Designing a nanobody against the BMC domain of CcmO

The surface this nanobody covers is a helix, a neighbouring strand and the loops at either end of that strand. It belongs to the BMC domain of the carboxysome assembly protein CcmO from Synechococcus sp. Every structure and binding effect described here comes from computation rather than measurement.

Target sequence: ALGVICTRSFPAVVGTADMMLKSADVTLIGYEKTGSGFCTAIIRGGYADIKLALEAGVATARQFEQYVSSTILPRPQGNLEAVLP

Starting nanobody: EVQLVESGGGVVQPGRSLRLSCAASGFTLSDYLMSWVRQAPGKGLEWIGDIGSAGTPYYNPSLKSLVTISRDDSTNTLYLQMNSLRAEDTAIYYCAKDDEYNPGNFDLWGKGTLVTVSS

In silico complex, binder last:
């Protein structure tokens, strides 16, 4: 599964990613900036671990007042990972 | 029927404590990220905190010392304990359920329960 969380700034997404990695057995795939300046962290792992990581990540981003959005892809298409950063 | 019903609001004096309840029906609370949110008169929504499937609550830092979120899975009920209440805590308090695949987005809300803190 993949987890995606977006925040309004890079420092916030780094802090959010740190908390997610501490909270569950997930792998950080990378970061992405959008044209709007929003920053995204992408994590990979089993569905249950992604769910736990994003629960922690959403709370962390909200504590920073920087939360924008998040999404779980429980069964990403196989070629999707080939184009991730 | 899927719904959330808050209760326990009322008028309390400053410095007192109050516990709010949120009864869920039609779904299992422990499967989802559940939040408490409040809205003071004339203000926007303020996130208080949440509790998810892991059972670990997280809080708005400005409120962390005043609130505790818990859940009773046997009664499918979410709680908000509030201590040392102040006049600025006067608000309508809602419980909300996050969407399963878009955590952080609320897809079900309760009707709210009014808390008035006044001497």
């Amino acid at each position: 599964a993949l987890g995606v969380i977006c925040t309004r700034s890079f420092p916030a997404v780094v802090g959010t990613a740190d908390m997610m990695l501490k909270s569950a057995d997930v792998t950080l795939i990378g970061y992405e900036k959008t044209g709007s300046g929003f920053c995204t962290a992408i994590i990979r792992g089993g569905y249950a671990d992604i769910k736990l990581a994003l629960e922690a990540g959403v709370a962390t981003a909200r504590q920073f007042e920087q939360y924008v959005s998040s999404t779980i892809l429980p069964r990403p298409q196989g070629n999707l990972e080939a184009v991730l950063p | 029927e899927v719904q959330l019903v808050e209760s326990g609001g009322g008028v309390v004096q400053p410095g007192r404590s109050l516990r709010l309840s949120c009864a869920a029906s039609g779904f299992t609370l422990s499967d989802y990220l559940m939040s408490w949110v409040r809205q003071a008169p004339g203000k926007g929504l303020e996130w208080i905190g949440d509790i998810g499937s892991a059972g670990t609550p997280y809080y708005n830092p400005s409120l962390k010392s005043l609130v505790t979120i818990s859940r009773d899975d046997s009664t499918n009920t979410l709680y908000l304990q509030m201590n040392s209440l102040r006049a600025e805590d006067t608000a309508i308090y809602y419980c909300a359920k996050d969407d399963e695949y878009n955590p952080g987005n609320f897809d079900l809300w309760g009707k709210g329960t009014l808390v008035t803190v006044s001497s």

Residues are numbered sequentially along each chain, not by an antibody scheme. In the starting model, the binder's CDR2 loop and nearby framework lie along the target helix from Glu55 to Gln63, while CDR3 reaches the strand around target Ile72. Each mutant is made from, and compared with, the baseline: the best design so far.

What happens when binder Asn102, in CDR3, is changed to Arg?

Result: Predicted binding is essentially unchanged. Asn102 hydrogen bonds to target Thr71, whereas Arg only grazes Ser70 and Thr71. Among several shifts elsewhere, binder Asn105 gains a hydrogen bond to target Tyr67, which may offset the loss. The starting design remains the baseline.

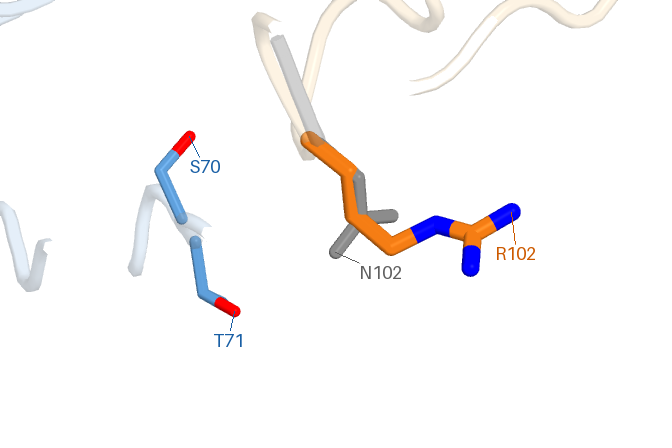
Asn102 to Arg, with the old side chain in gray, the new one in orange, and target Ser70 and Thr71 in blue. Dashes in these pictures mark polar contacts in a single prediction; a bond that most other predictions lack is treated as absent in the text.

How does an aromatic substitution in CDR2, Ala54 to Tyr, fare?

Result: It is predicted to be neutral and is not kept. Ala54 scarcely reaches target Leu52 and Glu55. The ring rests against Leu52, and binder Leu33 meets target Val58, but this added hydrophobic contact appears to be worth little.

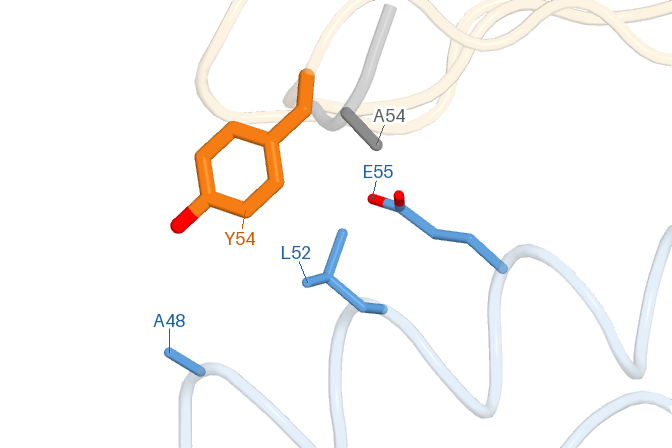
Ala54 to Tyr beside target Ala48, Leu52 and Glu55.

What follows from changing Gly104 to Leu in CDR3?

Result: Predicted affinity is far lower, so Gly stays. Its backbone hydrogen bonds to target Arg62, while the mutant cannot be placed reliably on the target. Glycine fits tight spaces and adopts backbone angles that other residues resist, and either property could matter here.

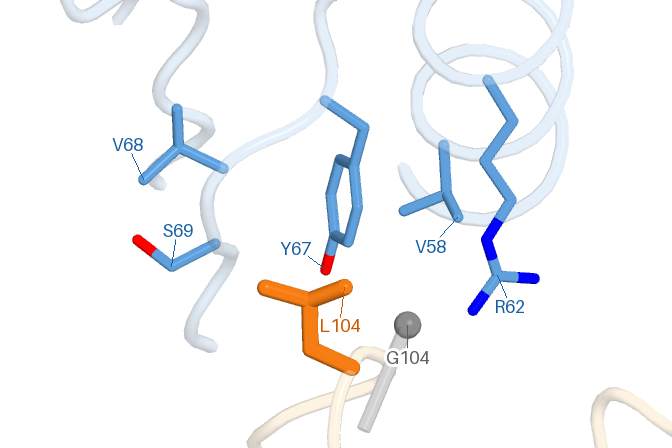
Gly104 to Leu among target Val58, Arg62, Tyr67, Val68 and Ser69.

What is the effect of Ser53 to Thr in CDR2?

Result: Predicted affinity is about the same, and the baseline stands. Thr retains a hydroxyl, preserves the side-chain and backbone hydrogen bonds to target Glu55, and adds packing there. Meanwhile binder Trp47 loses contact with target Gln63, as does binder Phe106 with target Arg62, so the changes may cancel.

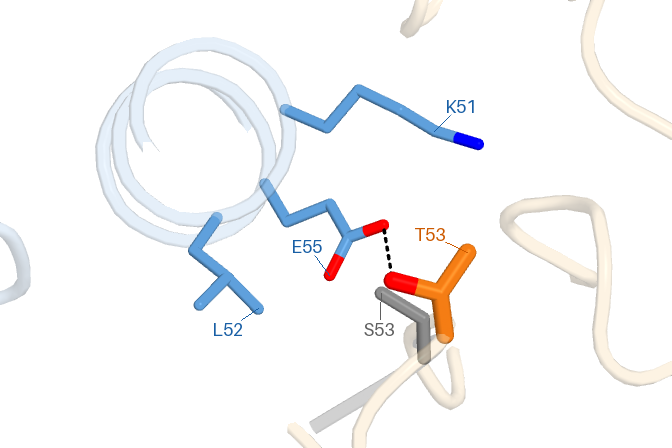
Ser53 to Thr with target Lys51, Leu52 and Glu55.

How does the design respond to Leu33 to Trp in CDR1?

Result: The mutant is predicted to bind far more weakly and is set aside. Leu33 lies against target Glu55, but with Trp no dependable binding arrangement emerges. A plausible inference is that the indole ring is too large for the space beside the helix.

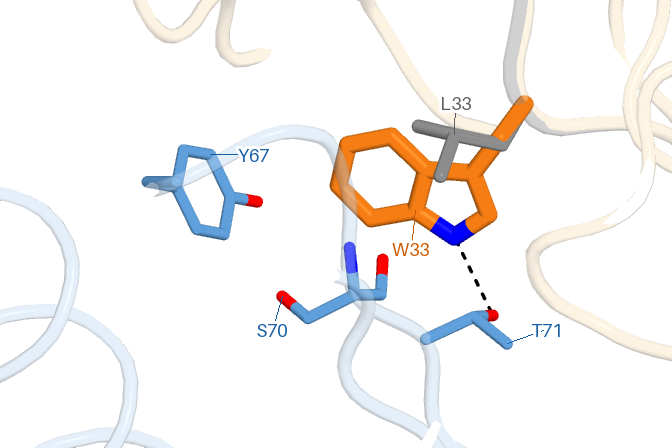
Leu33 to Trp near target Tyr67, Ser70 and Thr71, with the old binder superimposed on the new pose.

What does an aliphatic substitution in CDR2, Ala54 to Leu, do?

Result: Predicted binding hardly moves, and Ala remains. Like Tyr, Leu settles against target Leu52. Other contacts also appear, including a salt bridge from binder Asp98 to target Arg62. A longer list of contacts evidently need not raise predicted affinity.

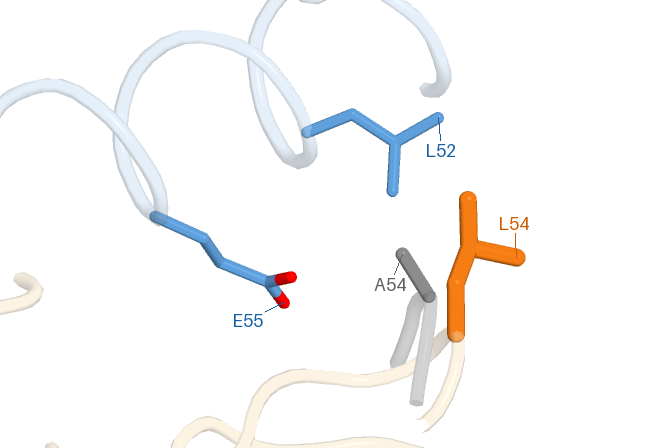
Ala54 to Leu next to target Leu52 and Glu55.

What comes of Tyr58 to Val, further along CDR2?

Result: Predicted binding is reduced, so Tyr is retained. Its ring covers target Ala56 and Ala59, whereas Val touches Ala59 and Gln63. Alanines leave a flat patch on a helix, which probably suits a broad ring better than a short branched side chain. New polar contacts from binder Ser35 and Asp98 to target Arg62 do not make up the difference.

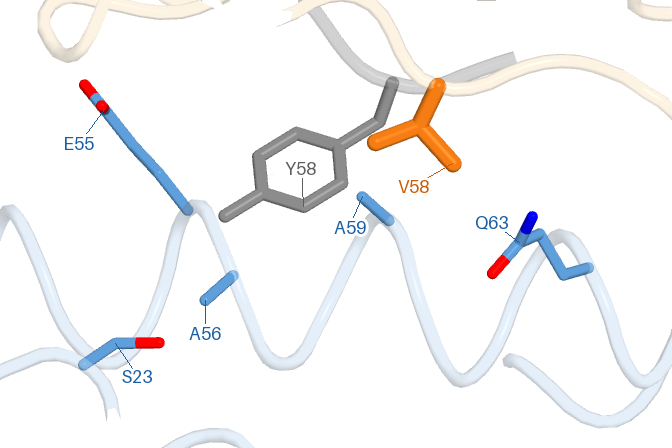
Tyr58 to Val with target Glu55, Ala56, Ala59 and Gln63.

What happens when Ser53 to Trp and Ala54 to Ser in CDR2 are combined with Tyr101 to Phe and Asn102 to Arg in CDR3?

Result: Predicted affinity is higher, and this mutant becomes the baseline. Trp53 lies across target Lys51 and Glu55, whose side chains offer nonpolar stems beneath their charges, and keeps the backbone hydrogen bond to Glu55. Ser54 now bonds to that glutamate through both backbone and side chain, apparently taking over the role of the Ser53 hydroxyl. In CDR1, Asp31 and Leu33 give up their hold on target Lys51 and Glu55.

Phe101 preserves the packing with target Tyr47 and Pro74 and the backbone pairing with Ile72. Arg102 loses the bond to target Thr71. The contacts point toward the CDR2 pair, but no single substitution can be credited.

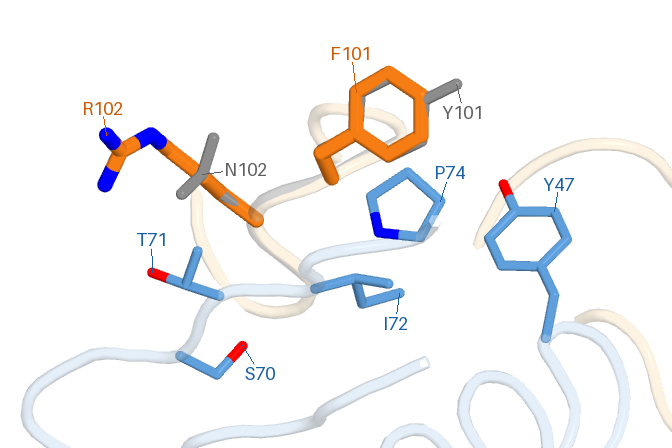
Tyr101 to Phe and Asn102 to Arg with target Tyr47, Ser70, Thr71, Ile72 and Pro74.

How does Phe106 to Ile, in CDR3, compare with this baseline?

Result: It is predicted to be slightly beneficial and is carried forward. Phe106 leans on target Arg62, while Ile makes no lasting contact with the target. The contacts do not explain this small gain.

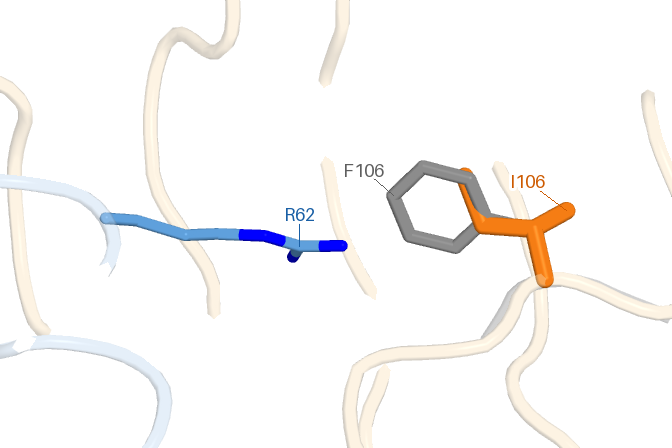
Phe106 to Ile, shown with target Arg62.

What is the joint effect of Trp53 to Gln and Gly55 to Asn in CDR2, with Phe101 to Tyr and Arg102 to Thr in CDR3?

Result: Predicted binding is greatly reduced, and none is kept. Gln53 retains contact with target Lys51 and the backbone bond to Glu55, but no longer covers that glutamate, and neither does binder Tyr58. Asn55 finds no stable partner, Tyr101 loses packing that Phe makes with target Ile72 in this baseline, and Thr102 stays peripheral. Binder Glu100 gains polar contacts with target Tyr47 and Lys51, yet the lost packing may count for more. The causes cannot be separated.

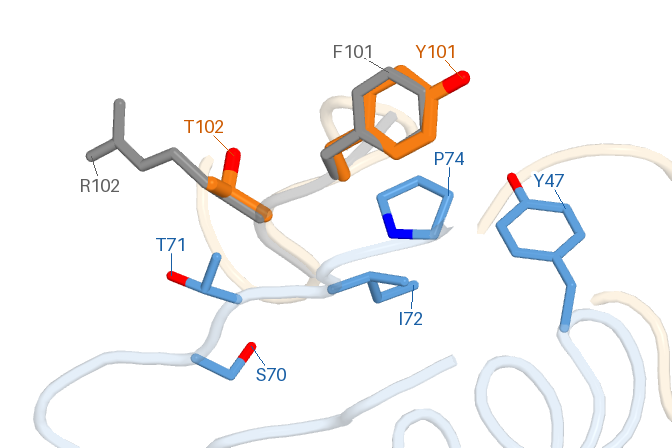
Phe101 to Tyr and Arg102 to Thr beside target Tyr47, Ser70, Thr71, Ile72 and Pro74.

What if the binder's Trp53 to Ser, Phe101 to Tyr and Arg102 to Asn are made together with Asn105 to Ile?

Result: The set is predicted to be strongly deleterious, and the baseline holds. Several starting contacts return, including hydrogen bonds from Ser53 to target Glu55 and from Asn102 to target Thr71. However, the Trp packing disappears, binder Ser54 loses its side-chain bond to Glu55, and Tyr101 again packs less with target Ile72. Nonpolar Ile105 also cannot keep the hydrogen bond to target Tyr67. Removing Trp53 is a reasonable suspect here and in the previous mutant, though neither isolates it.

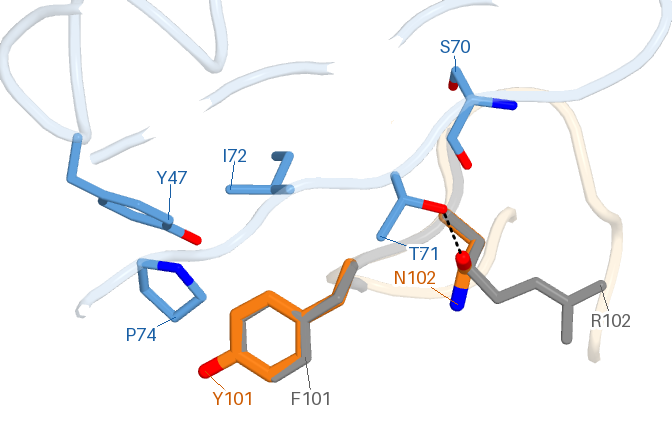
Phe101 to Tyr and Arg102 to Asn near target Tyr47, Ser70, Thr71, Ile72 and Pro74.

What does Tyr59 to Ser do at the end of CDR2?

Result: Predicted affinity is slightly lower, so Tyr stays. The backbone hydrogen bond to target Gln63 survives. Farther away, binder Asn105 loses its bond to target Tyr67 while binder Glu100 gains one to target Tyr47. The ring may help support the binder's own structure, but the local contacts give no clear reason.

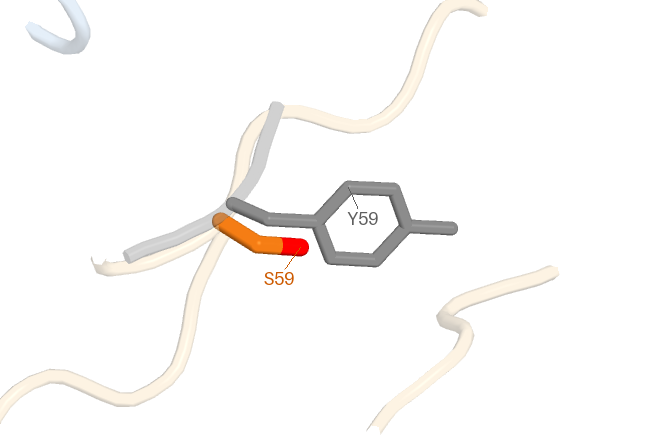
Tyr59 to Ser, with no target residue close enough to be drawn.

How does CDR2 respond to Gly52 to Asn, Trp53 to Gln, Thr56 to Tyr and Tyr59 to His together?

Result: This mutant is predicted to bind much more weakly and is dropped. In the baseline, Gly52, Trp53 and Thr56 cluster around target Glu55, and the Tyr59 backbone bonds to target Gln63. The mutant's position is too uncertain for contacts to be read. Crowding near Glu55 and loss of the Trp ring are both possible causes.

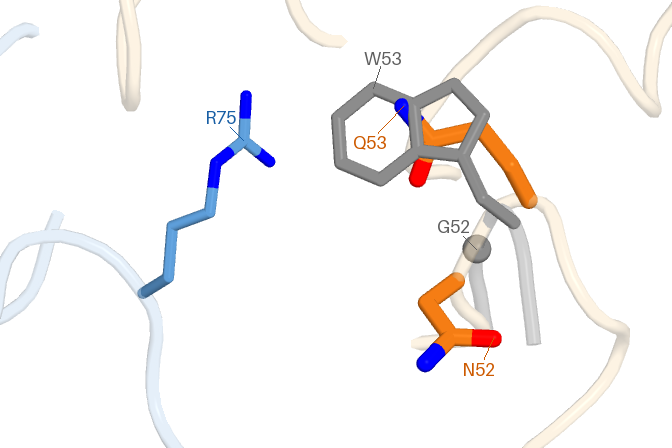
Trp53 to Gln and Gly52 to Asn with target Arg75, the old binder overlaid on the new pose.

What about Thr56 to Lys in the same loop?

Result: Predicted binding is slightly improved, making this the new baseline. Both side chains only skim target Glu55. A positive charge near that acid could be favorable, but no salt bridge appears, so this remains an inference.

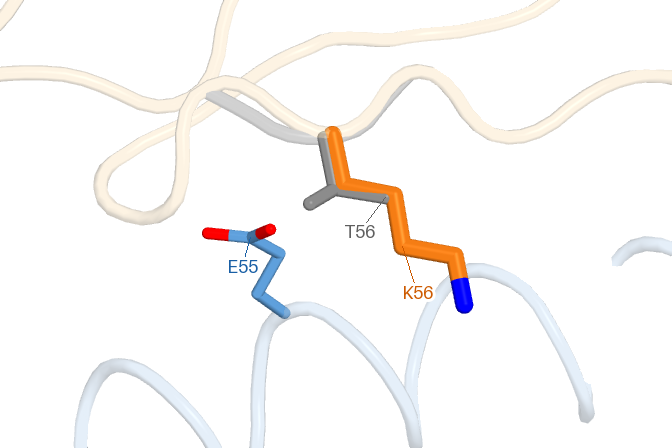
Thr56 to Lys beside target Glu55.

What happens with Leu33 to Phe in CDR1, plus Phe101 to Tyr, Arg102 to Thr and Pro103 to Leu in CDR3?

Result: Predicted affinity falls sharply, and the substitutions are discarded. Baseline Pro103 nestles against target Leu54 and Ile72, with backbone hydrogen bonds to Tyr67 and Ser70. No trustworthy complex is obtained for the mutant. Losing proline's rigid ring may disturb the loop, but an aromatic residue at binder position 33 could also be responsible, given the earlier outcome with Trp.

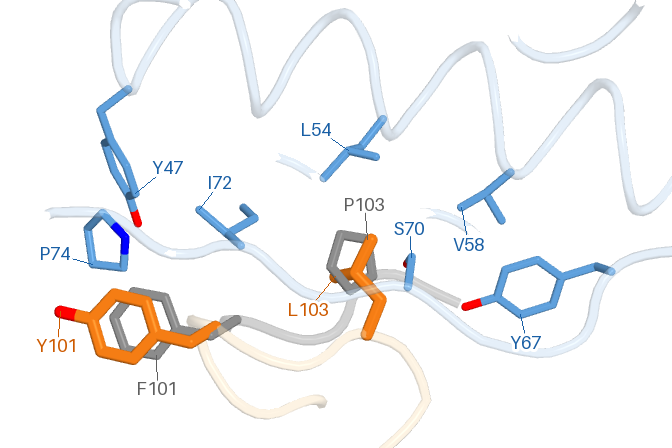
Pro103 to Leu and Phe101 to Tyr among target Tyr47, Leu54, Tyr67, Ser70, Ile72 and Pro74.

How does the CDR3 substitution Phe101 to Gln fare?

Result: It is predicted to be about neutral, and Phe is kept. Gln preserves the backbone pairing with target Ile72 and the contact with Pro74, but loses the packing against Tyr47. Binder Glu100 gains a hydrogen bond to target Tyr47 and a salt bridge to Lys51, perhaps compensating, while binder Asn105 loses its bond to target Tyr67. The ring seems dispensable here.

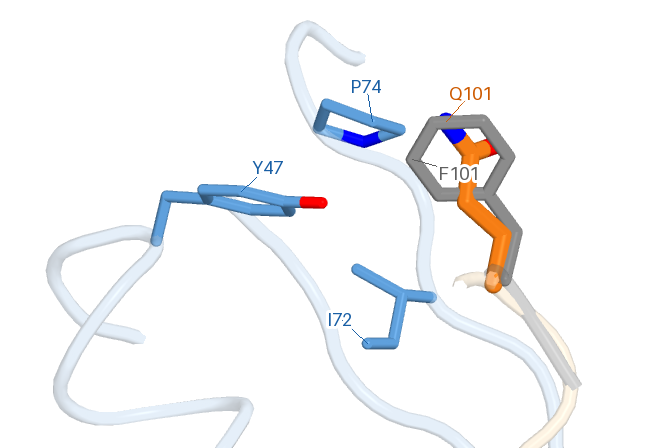
Phe101 to Gln with target Tyr47, Ile72 and Pro74.

The best design overall carries Ser53 to Trp, Ala54 to Ser, Thr56 to Lys, Tyr101 to Phe, Asn102 to Arg and Phe106 to Ile. It is predicted to bind far more tightly than the starting nanobody, with moderate confidence in the modelled interface.

Final nanobody: EVQLVESGGGVVQPGRSLRLSCAASGFTLSDYLMSWVRQAPGKGLEWIGDIGWSGKPYYNPSLKSLVTISRDDSTNTLYLQMNSLRAEDTAIYYCAKDDEFRPGNIDLWGKGTLVTVSS

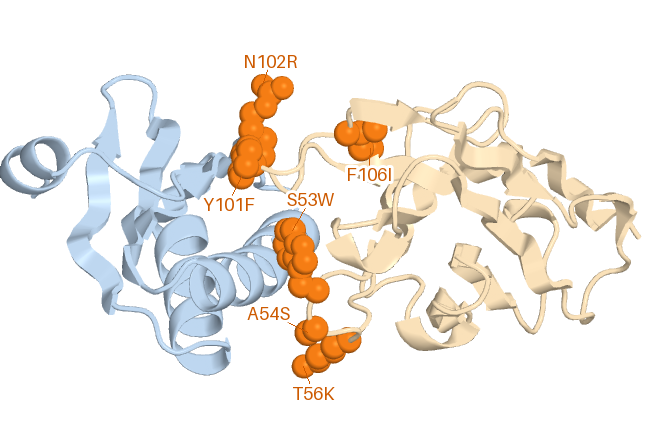
The whole final complex, with the target in pale blue, the binder in pale orange and the side chains that differ from the start as orange spheres.

Along the target helix, the predictions favor broad aromatic side chains with polar partners beside them. Binder Trp53 covers target Lys51 and Glu55 while binder Ser54 supplies a hydroxyl, a pairing gained only as part of a larger set. Binder Lys56 adds a slight benefit nearby, and binder Tyr58 suits the patch at target Ala56 and Ala59. Further along, binder Trp47 and Pro61 meet target Gln63, and binder Asp50 forms a salt bridge with target Arg62, although these positions were never varied.

Around the target strand, the predictions favor preserving the CDR3 backbone contacts: Gly104, probably Pro103, and the pairing of position 101 with target Ile72, which Phe and Gln support about equally well. They argue against bulk at binder positions 33 and 104, against shrinking Tyr58 or, more mildly, Tyr59, and against combinations that remove Trp53. Extra hydrophobic contact with target Leu52 brings no predicted reward.